Designing a nanobody against Haemophilus influenzae HI_0804

The target is the uncharacterized protein HI_0804 from Haemophilus influenzae.

Target sequence: MFTLPYYLPQNLNKCIISESKTLEKNSLIYAQGEKPKEFYFLKQGLVGLYHSLENGKETLTRLYHANEYFGFRTIFSETSYHCSAKVLMEADIVRIFPGNHANFIANNPDFSCYLMKQLSNELLMQNTE

Starting nanobody, numbered sequentially rather than by an antibody scheme: QVQLVESGGGLVQPGGSLRLSCAASGFTFSRYNFYWVRQPPGKGLEWVSGIYARNGKKIYADSVEGRFTIIRDNDKKMVYLQMTSLKTEDTAVYYCAKGSSPYGGGDLEYEGQGTQVTVSS

This is the structural model for those sequences.
Amino acid sequence: MFTLPYYLPQNLNKCIISESKTLEKNSLIYAQGEKPKEFYFLKQGLVGLYHSLENGKETLTRLYHANEYFGFRTIFSETSYHCSAKVLMEADIVRIFPGNHANFIANNPDFSCYLMKQLSNELLMQNTE
Amino acid sequence: QVQLVESGGGLVQPGGSLRLSCAASGFTFSRYNFYWVRQPPGKGLEWVSGIYARNGKKIYADSVEGRFTIIRDNDKKMVYLQMTSLKTEDTAVYYCAKGSSPYGGGDLEYEGQGTQVTVSS
Repeated sequence: MFTLPYYLPQNLNKCIISESKTLEKNSLIYAQGEKPKEFYFLKQGLVGLYHSLENGKETLTRLYHANEYFGFRTIFSETSYHCSAKVLMEADIVRIFPGNHANFIANNPDFSCYLMKQLSNELLMQNTE
Repeated sequence: QVQLVESGGGLVQPGGSLRLSCAASGFTFSRYNFYWVRQPPGKGLEWVSGIYARNGKKIYADSVEGRFTIIRDNDKKMVYLQMTSLKTEDTAVYYCAKGSSPYGGGDLEYEGQGTQVTVSS
């Protein structure tokens, strides 16, 4: 994992970055089916991703911990969210609005490499035992 | 293949104690975060606790903090949930879940059938 100083939200270029906002547990950050326009940095707390099935049951599929980015899987693929993001422990969250994706990537090459590594690791969980 | 097998559930009275176990196999145990997640009757999954692989840090939902302790034993490849001061609200099927990414965030992997905990007079 890269050092925190290189990938803190305030070090990102060519994007709009919100002030930190505290969200109470059970707050909905984004809903399954919505179109992404931003991604997030979790400063503190715990966020869970829930997938709602056609029968109405929800499955908790993924967790994000402090100092992780989330919501970036769909924004750069330009698809709707596949899961809802909910606060599981009171969370401090920063919203990041990248605008034009090519411009954002061109102006944040080290961060973009960091995200590609994270996505690759998620796909390549096949460093199997 | 990855296996997680939960056990140790049962019927207890309010104020009682139980220790849940999760036996893991089929992967490099020490690299992954582990979590307990529960499903109360008629409700969705609720996160209970987690333990980090990198530094052993333990995290808890507010509703169980001070009453439950998550424990990892890398030598035995076991995760435990020591529960005390149980309440009727703790009634649920409890699942052991593994994070899919070494040392970090990832998909939650559920491989077991869970273990039923029932707290009632």

All structures and binding outcomes here are computed predictions, not measurements.

What is the binding outcome of Gly104Lys, in the binder's CDR3 loop? Prediction: an improvement over the starting design. Glycine only grazes the target's Glu68, whereas lysine makes a hydrogen bond to Gln118 on a target helix. The long, positive side chain probably helps by reaching a polar surface that glycine cannot. The change is carried forward.

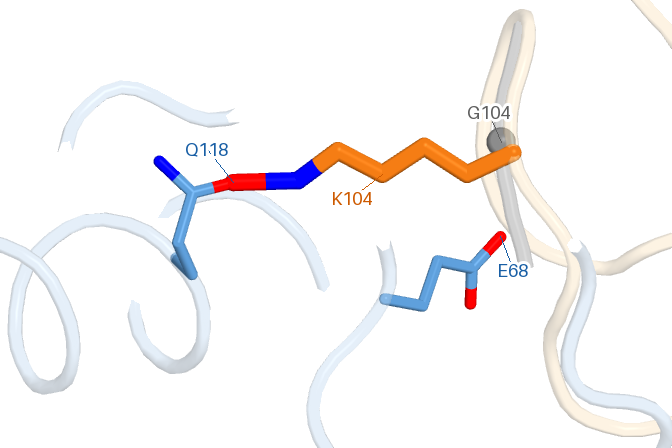
Gly104Lys beside the target's Glu68 and Gln118, with the old side chain in gray, the new one in orange and target residues in blue. Here and below, any dashes link polar atoms that lie close in one sampled model; only those that persist from model to model count as bonds in the text.

What is the verdict on Tyr52Ile, in CDR2? Prediction: slightly beneficial. Tyrosine rests against the target's Phe2 and His65, and isoleucine keeps only the His65 contact. A smaller hydrophobic side chain seems sufficient here, although the contacts do not explain the small gain. This change joins Lys104 in the best design so far.

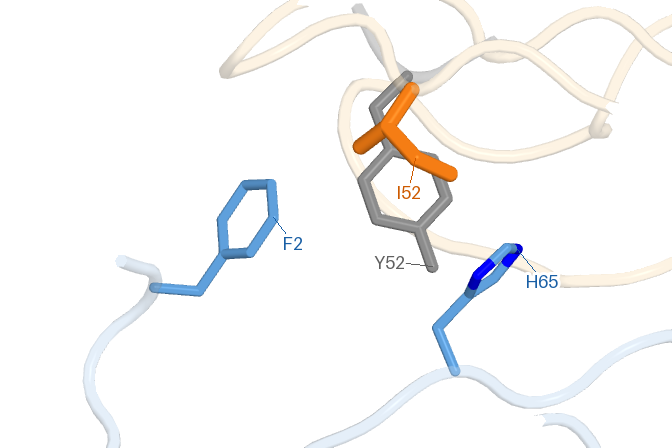
Tyr52Ile, shown with the target's Phe2 and His65.

Would Tyr103Gly, in CDR3, be a change to regret? Prediction: not really; binding is about the same. Neither residue has a steady contact with the target. Elsewhere, the binder's Ser100 and Ser101 settle against the target's Met125, and binder Leu45 trades a backbone hydrogen bond with target Glu58 for packing against Leu60. The ring appears dispensable, but the mutant is not kept.

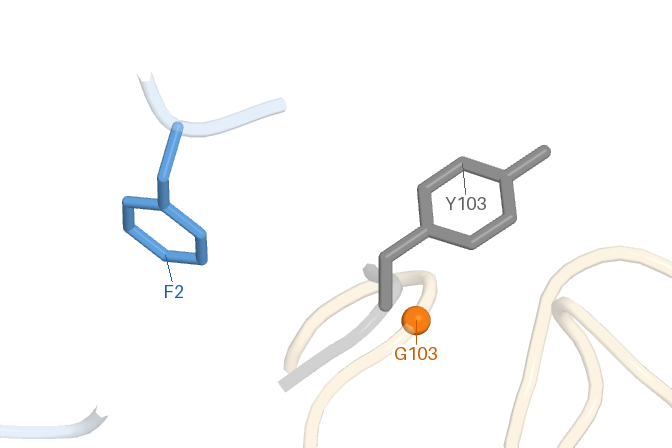
Tyr103Gly, shown with the target's Phe2.

Compared with the best design so far, does the CDR3 mutant Gly106Gln have improved binding? Prediction: no, binding declines. Both residues form a backbone hydrogen bond with the target's Leu63. However, the binder's Lys104 and Asp107 lose their hydrogen bonds to the target's Gln118 and Gln126, respectively. Glycine may allow a loop shape that positions these neighbors well, and it stays.

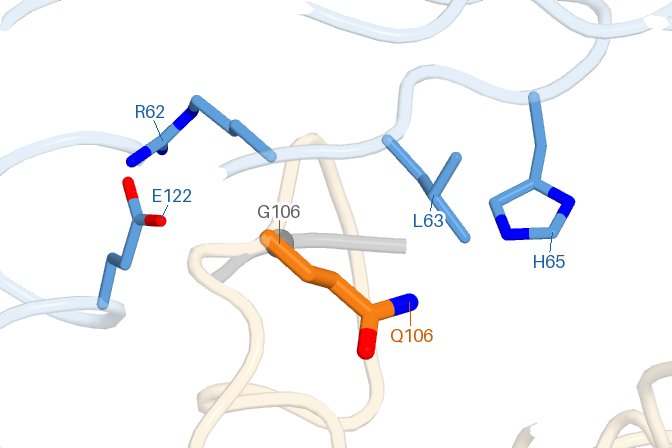
Gly106Gln with the target's Arg62, Leu63, His65 and Glu122.

Is binding up, down or flat after Lys104Ser? Prediction: down. The hydrogen bond to the target's Gln118 gives way to one with Glu68, suggesting that serine is too short to reach the helix. Among other shifts, binder Val37 leaves target Leu60, and binder Glu111 approaches the similarly charged Glu129 of the target, which may add to the cost. Lysine is retained.

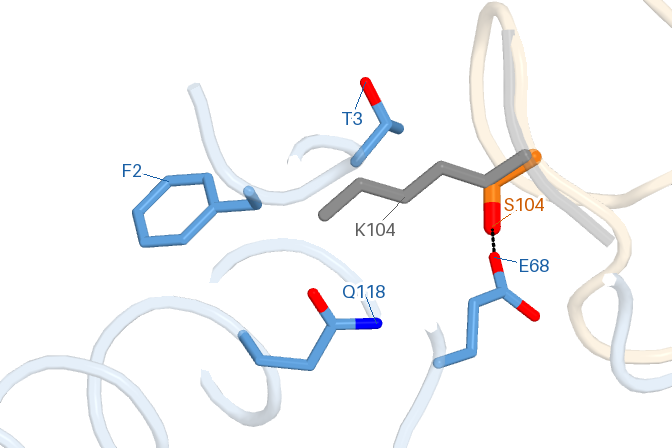
Lys104Ser with the target's Phe2, Thr3, Glu68 and Gln118.

Could Tyr103Trp give the binder a tighter hold on the target? Prediction: no, the hold stays similar. Tyrosine has no lasting partner, while the larger tryptophan reaches the target's Phe2. Since glycine, tyrosine and tryptophan all fare alike, this side chain probably contributes little, even when it touches the target's N-terminal end. Tyr103 remains.

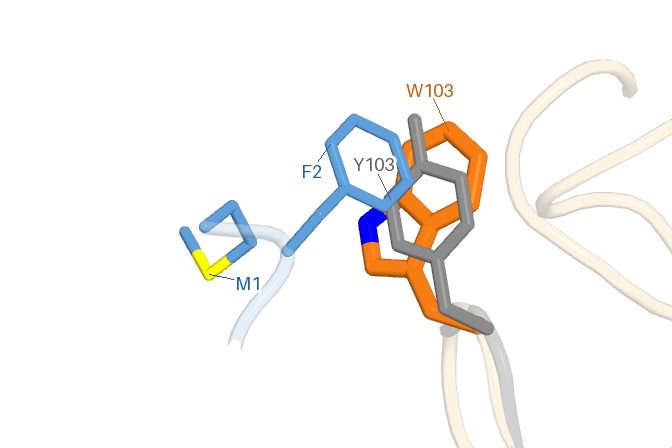
Tyr103Trp, shown with the target's Met1 and Phe2.

What does Pro102Met, in CDR3, do to binding? Prediction: no meaningful shift. Proline lies against Met125 on a target helix, and the new methionine only brushes it. Meanwhile binder Lys104 picks up target Met1, and binder Val37 loses target Leu60. Close packing between position 102 and the target therefore seems not to be essential. The change is set aside.

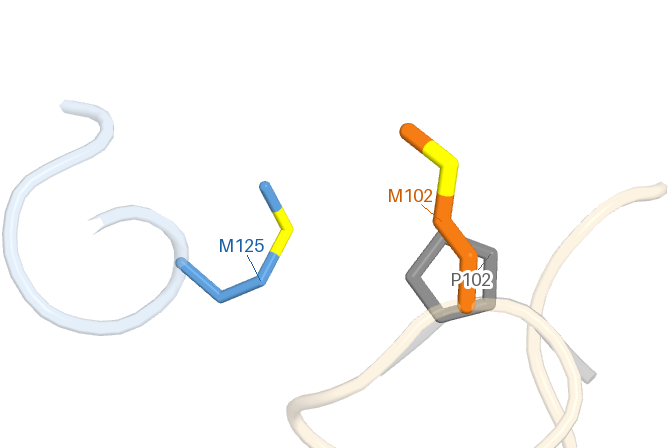
Pro102Met, shown with the target's Met125.

What is the verdict on Ser100Ile, earlier in the same loop? Prediction: neutral. Serine hardly meets the target's Met125, whereas isoleucine packs against both Met125 and Gln126. Other CDR3 residues gain packing too, but the binder's Leu45 loses its backbone hydrogen bond with the target's Glu58. The gains and the loss may cancel, and Ser100 stays.

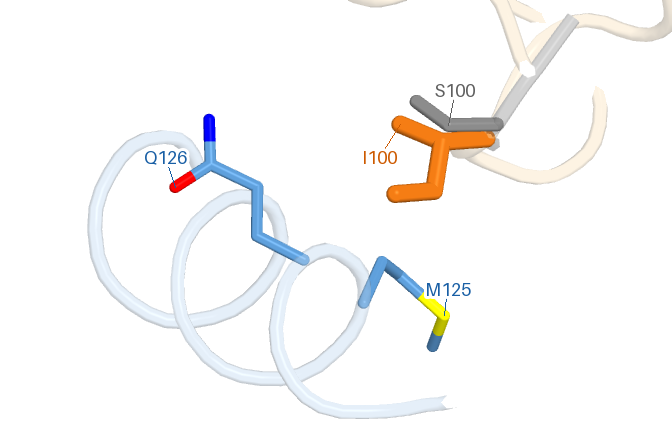
Ser100Ile with the target's Met125 and Gln126.

Is there reason to regret ordering Pro102Val? Prediction: probably; binding gets worse. Valine gives up most of proline's contact with the target's Met125. Methionine does so without penalty, so that loss alone cannot explain the result. Valine branches close to the backbone and may suit the loop's shape less well, though the contacts do not establish this. Proline is retained.

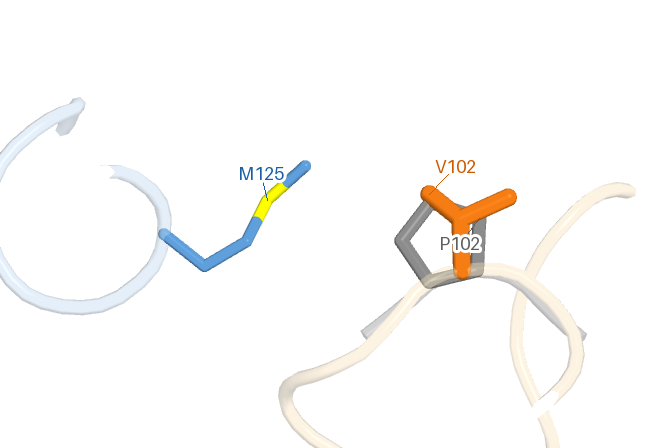
Pro102Val, shown with the target's Met125.

Does Ile59Val, in the strand following CDR2, bind better than the best design so far? Prediction: no, binding declines sharply. Isoleucine sits against the target's Leu46 and Met89, a hydrophobic patch that the binder's Trp47 also covers. The valine mutant cannot be placed reliably on the target, so its contacts are unknown. Valine is only one carbon smaller, which suggests that this patch needs a close fit. Ile59 stays.

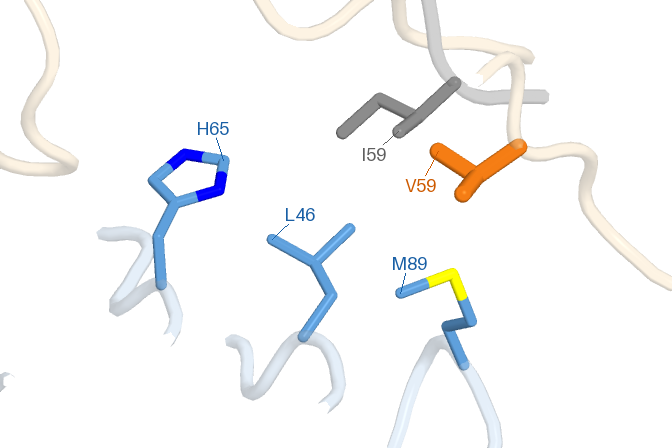
Ile59Val with the target's Leu46, His65 and Met89.

Up, down or flat: where does binding go after Arg54Leu, in CDR2? Prediction: flat. Both side chains lean on the target's Phe2, so arginine's charge appears unnecessary. The binder's Lys104 also moves its hydrogen bond from the target's Gln118 to Tyr114, hinting that either helix residue can serve as its partner. The mutant is not carried forward.

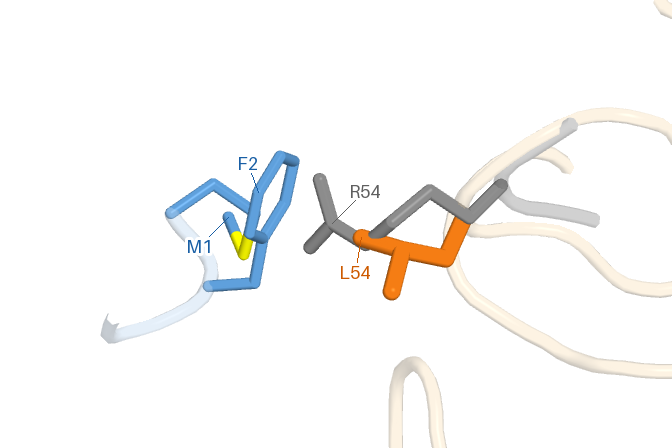
Arg54Leu, shown with the target's Met1 and Phe2.

Could Tyr35Ile, where CDR1 meets the framework, tighten the binder's hold? Prediction: no, the hold is far looser. Tyrosine packs against the target's Leu63 and His65 and also hydrogen-bonds to His65. With isoleucine, no dependable arrangement of the complex emerges. The flat ring and its hydroxyl probably suit this partly hydrophobic, partly polar spot, but the change removes both and cannot separate their roles. Tyr35 is kept.

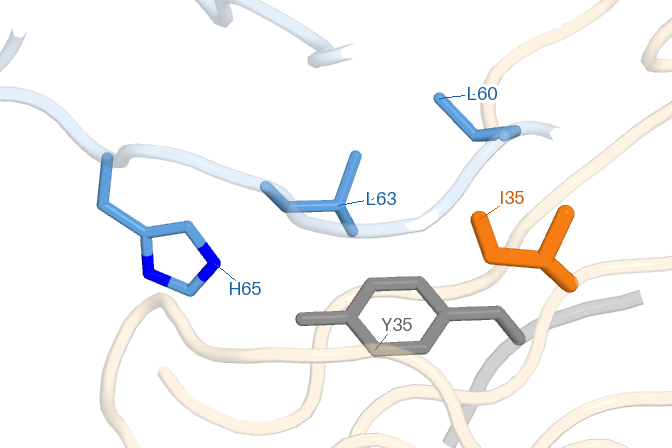
Tyr35Ile with the target's Leu60, Leu63 and His65.

What is the binding outcome of Asp107Arg, a charge reversal in CDR3? Prediction: an improvement. Aspartate forms a salt bridge with the target's Arg62 and a hydrogen bond with Gln126. Arginine instead forms a salt bridge with the target's Glu122 and lies along Arg62 and Gln126, while binder Leu108 also gains contact with Arg62. The new ion pair and added packing apparently outweigh having two positive charges close together. The change becomes part of the best design so far.

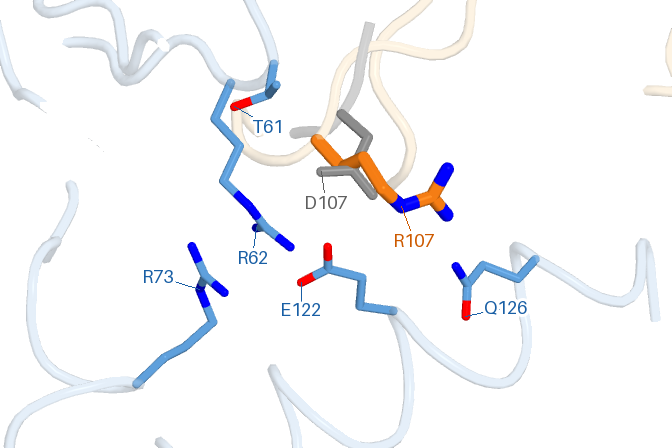
Asp107Arg with the target's Thr61, Arg62, Arg73, Glu122 and Gln126.

What is the verdict on Lys104His? Prediction: detrimental. Histidine packs against the target's Leu4, Tyr114 and Gln118 but lacks lysine's hydrogen bond to Gln118, and binder Arg54 comes away from target Phe2. Touching more residues does not seem to replace a flexible, charged side chain that can donate a hydrogen bond to the helix. Lys104 stays.

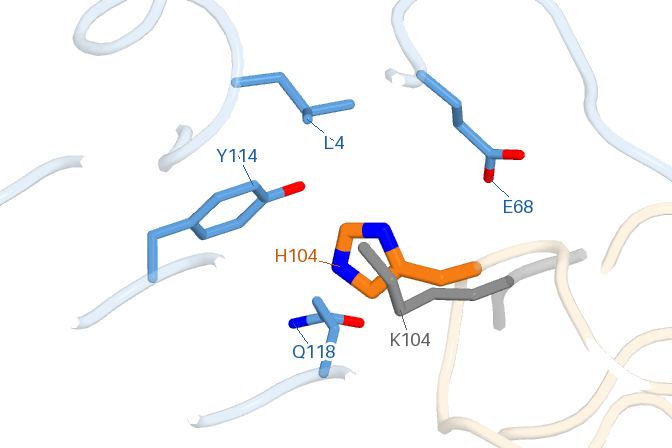
Lys104His with the target's Leu4, Glu68, Tyr114 and Gln118.

Would ordering Arg54Asn be a cause for regret? Prediction: not really; binding is essentially unchanged. Arginine's contact with the target's Phe2 is replaced by packing against Met1 and a hydrogen bond to its backbone. Charged, hydrophobic and small polar residues all fare similarly here, which points to a tolerant position. The design keeps Arg54.

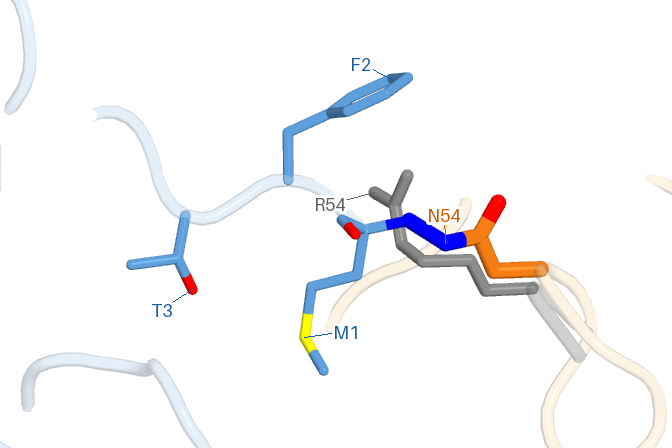
Arg54Asn, shown with the target's Met1, Phe2 and Thr3.

Set against the best design so far, does the reversion Lys104Gly improve binding? Prediction: no, binding declines. The hydrogen bond to the target's Gln118 disappears, leaving only a glancing contact with Glu68. The target's Gln126 also exchanges binder Arg107 for binder Val2, Phe27 and Tyr32, which evidently does not make up the loss. Lysine's predicted advantage thus persists alongside Ile52 and Arg107, and it is retained.

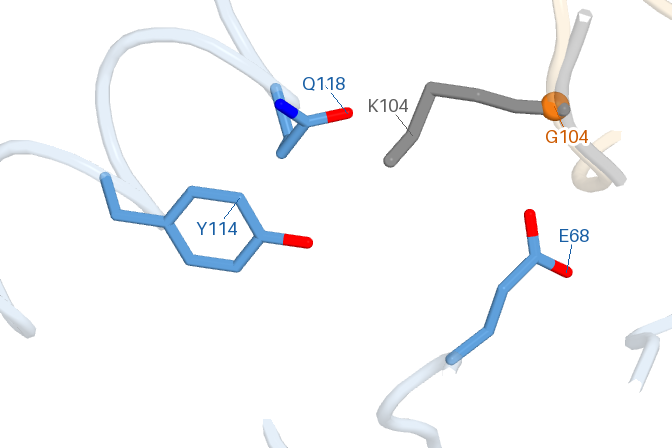
Lys104Gly with the target's Glu68, Tyr114 and Gln118.

Is binding up, down or flat after Ser101Tyr, in CDR3? Prediction: flat. Serine only skims the target's Glu122 and Met125, while tyrosine hydrogen-bonds to Asn121 and packs against it and Met125. The binder's Phe27 and Thr28 also engage target Glu129, but binder Ile52 loses target His65. That loss may offset the gains, though the contacts give no clear explanation. The change is not kept.

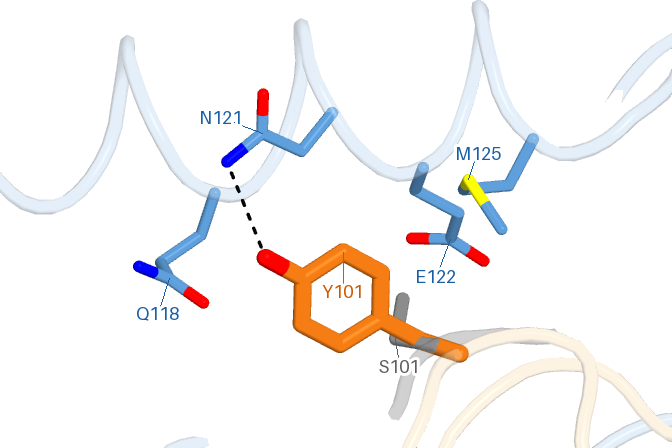
Ser101Tyr with the target's Gln118, Asn121, Glu122 and Met125.

The best design overall combines Tyr52Ile, Gly104Lys and Asp107Arg. It is predicted to bind far better than the starting nanobody, and its interface is modelled with confidence.

Final sequence: QVQLVESGGGLVQPGGSLRLSCAASGFTFSRYNFYWVRQPPGKGLEWVSGIIARNGKKIYADSVEGRFTIIRDNDKKMVYLQMTSLKTEDTAVYYCAKGSSPYKGGRLEYEGQGTQVTVSS

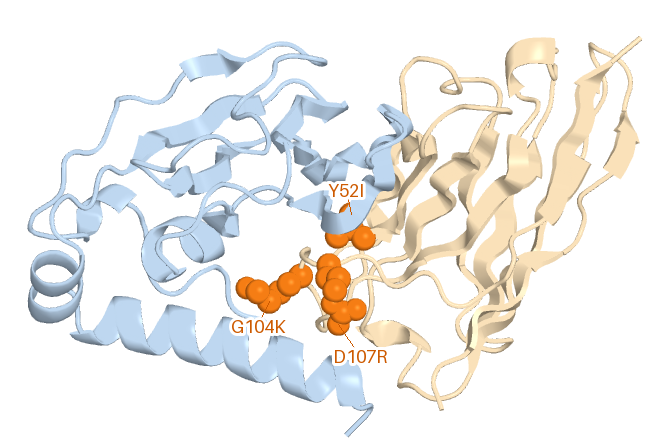
The whole final complex, with the target in pale blue, the binder in pale orange and the side chains that differ from the start as orange spheres.

The predictions favor a binder that fits closely against the target's strands. Binder Tyr35 supplies a ring and a hydrogen bond at the target's Leu63 and His65, and binder Ile59 supplies hydrophobic bulk at Leu46 and Met89, beside the untested Trp47. Backbone hydrogen bonds join the binder's Leu45, Gly106 and Leu108 to the target's Glu58, Leu63 and Thr61, respectively.

Toward the helical surface, the predictions favor long, positive side chains: lysine at binder position 104, reaching the target's Gln118, and arginine at 107, pairing with the target's Glu122. Isoleucine is slightly preferred to tyrosine at 52. Binder positions 54, 100, 101 and 103 tolerate the changes tried, but extra contacts there bring no predicted gain.

The changes to avoid most are Tyr35Ile and Ile59Val. Predicted binding also suffers when Gly106 becomes glutamine, Pro102 becomes valine, or Lys104 gives way to glycine, serine or histidine.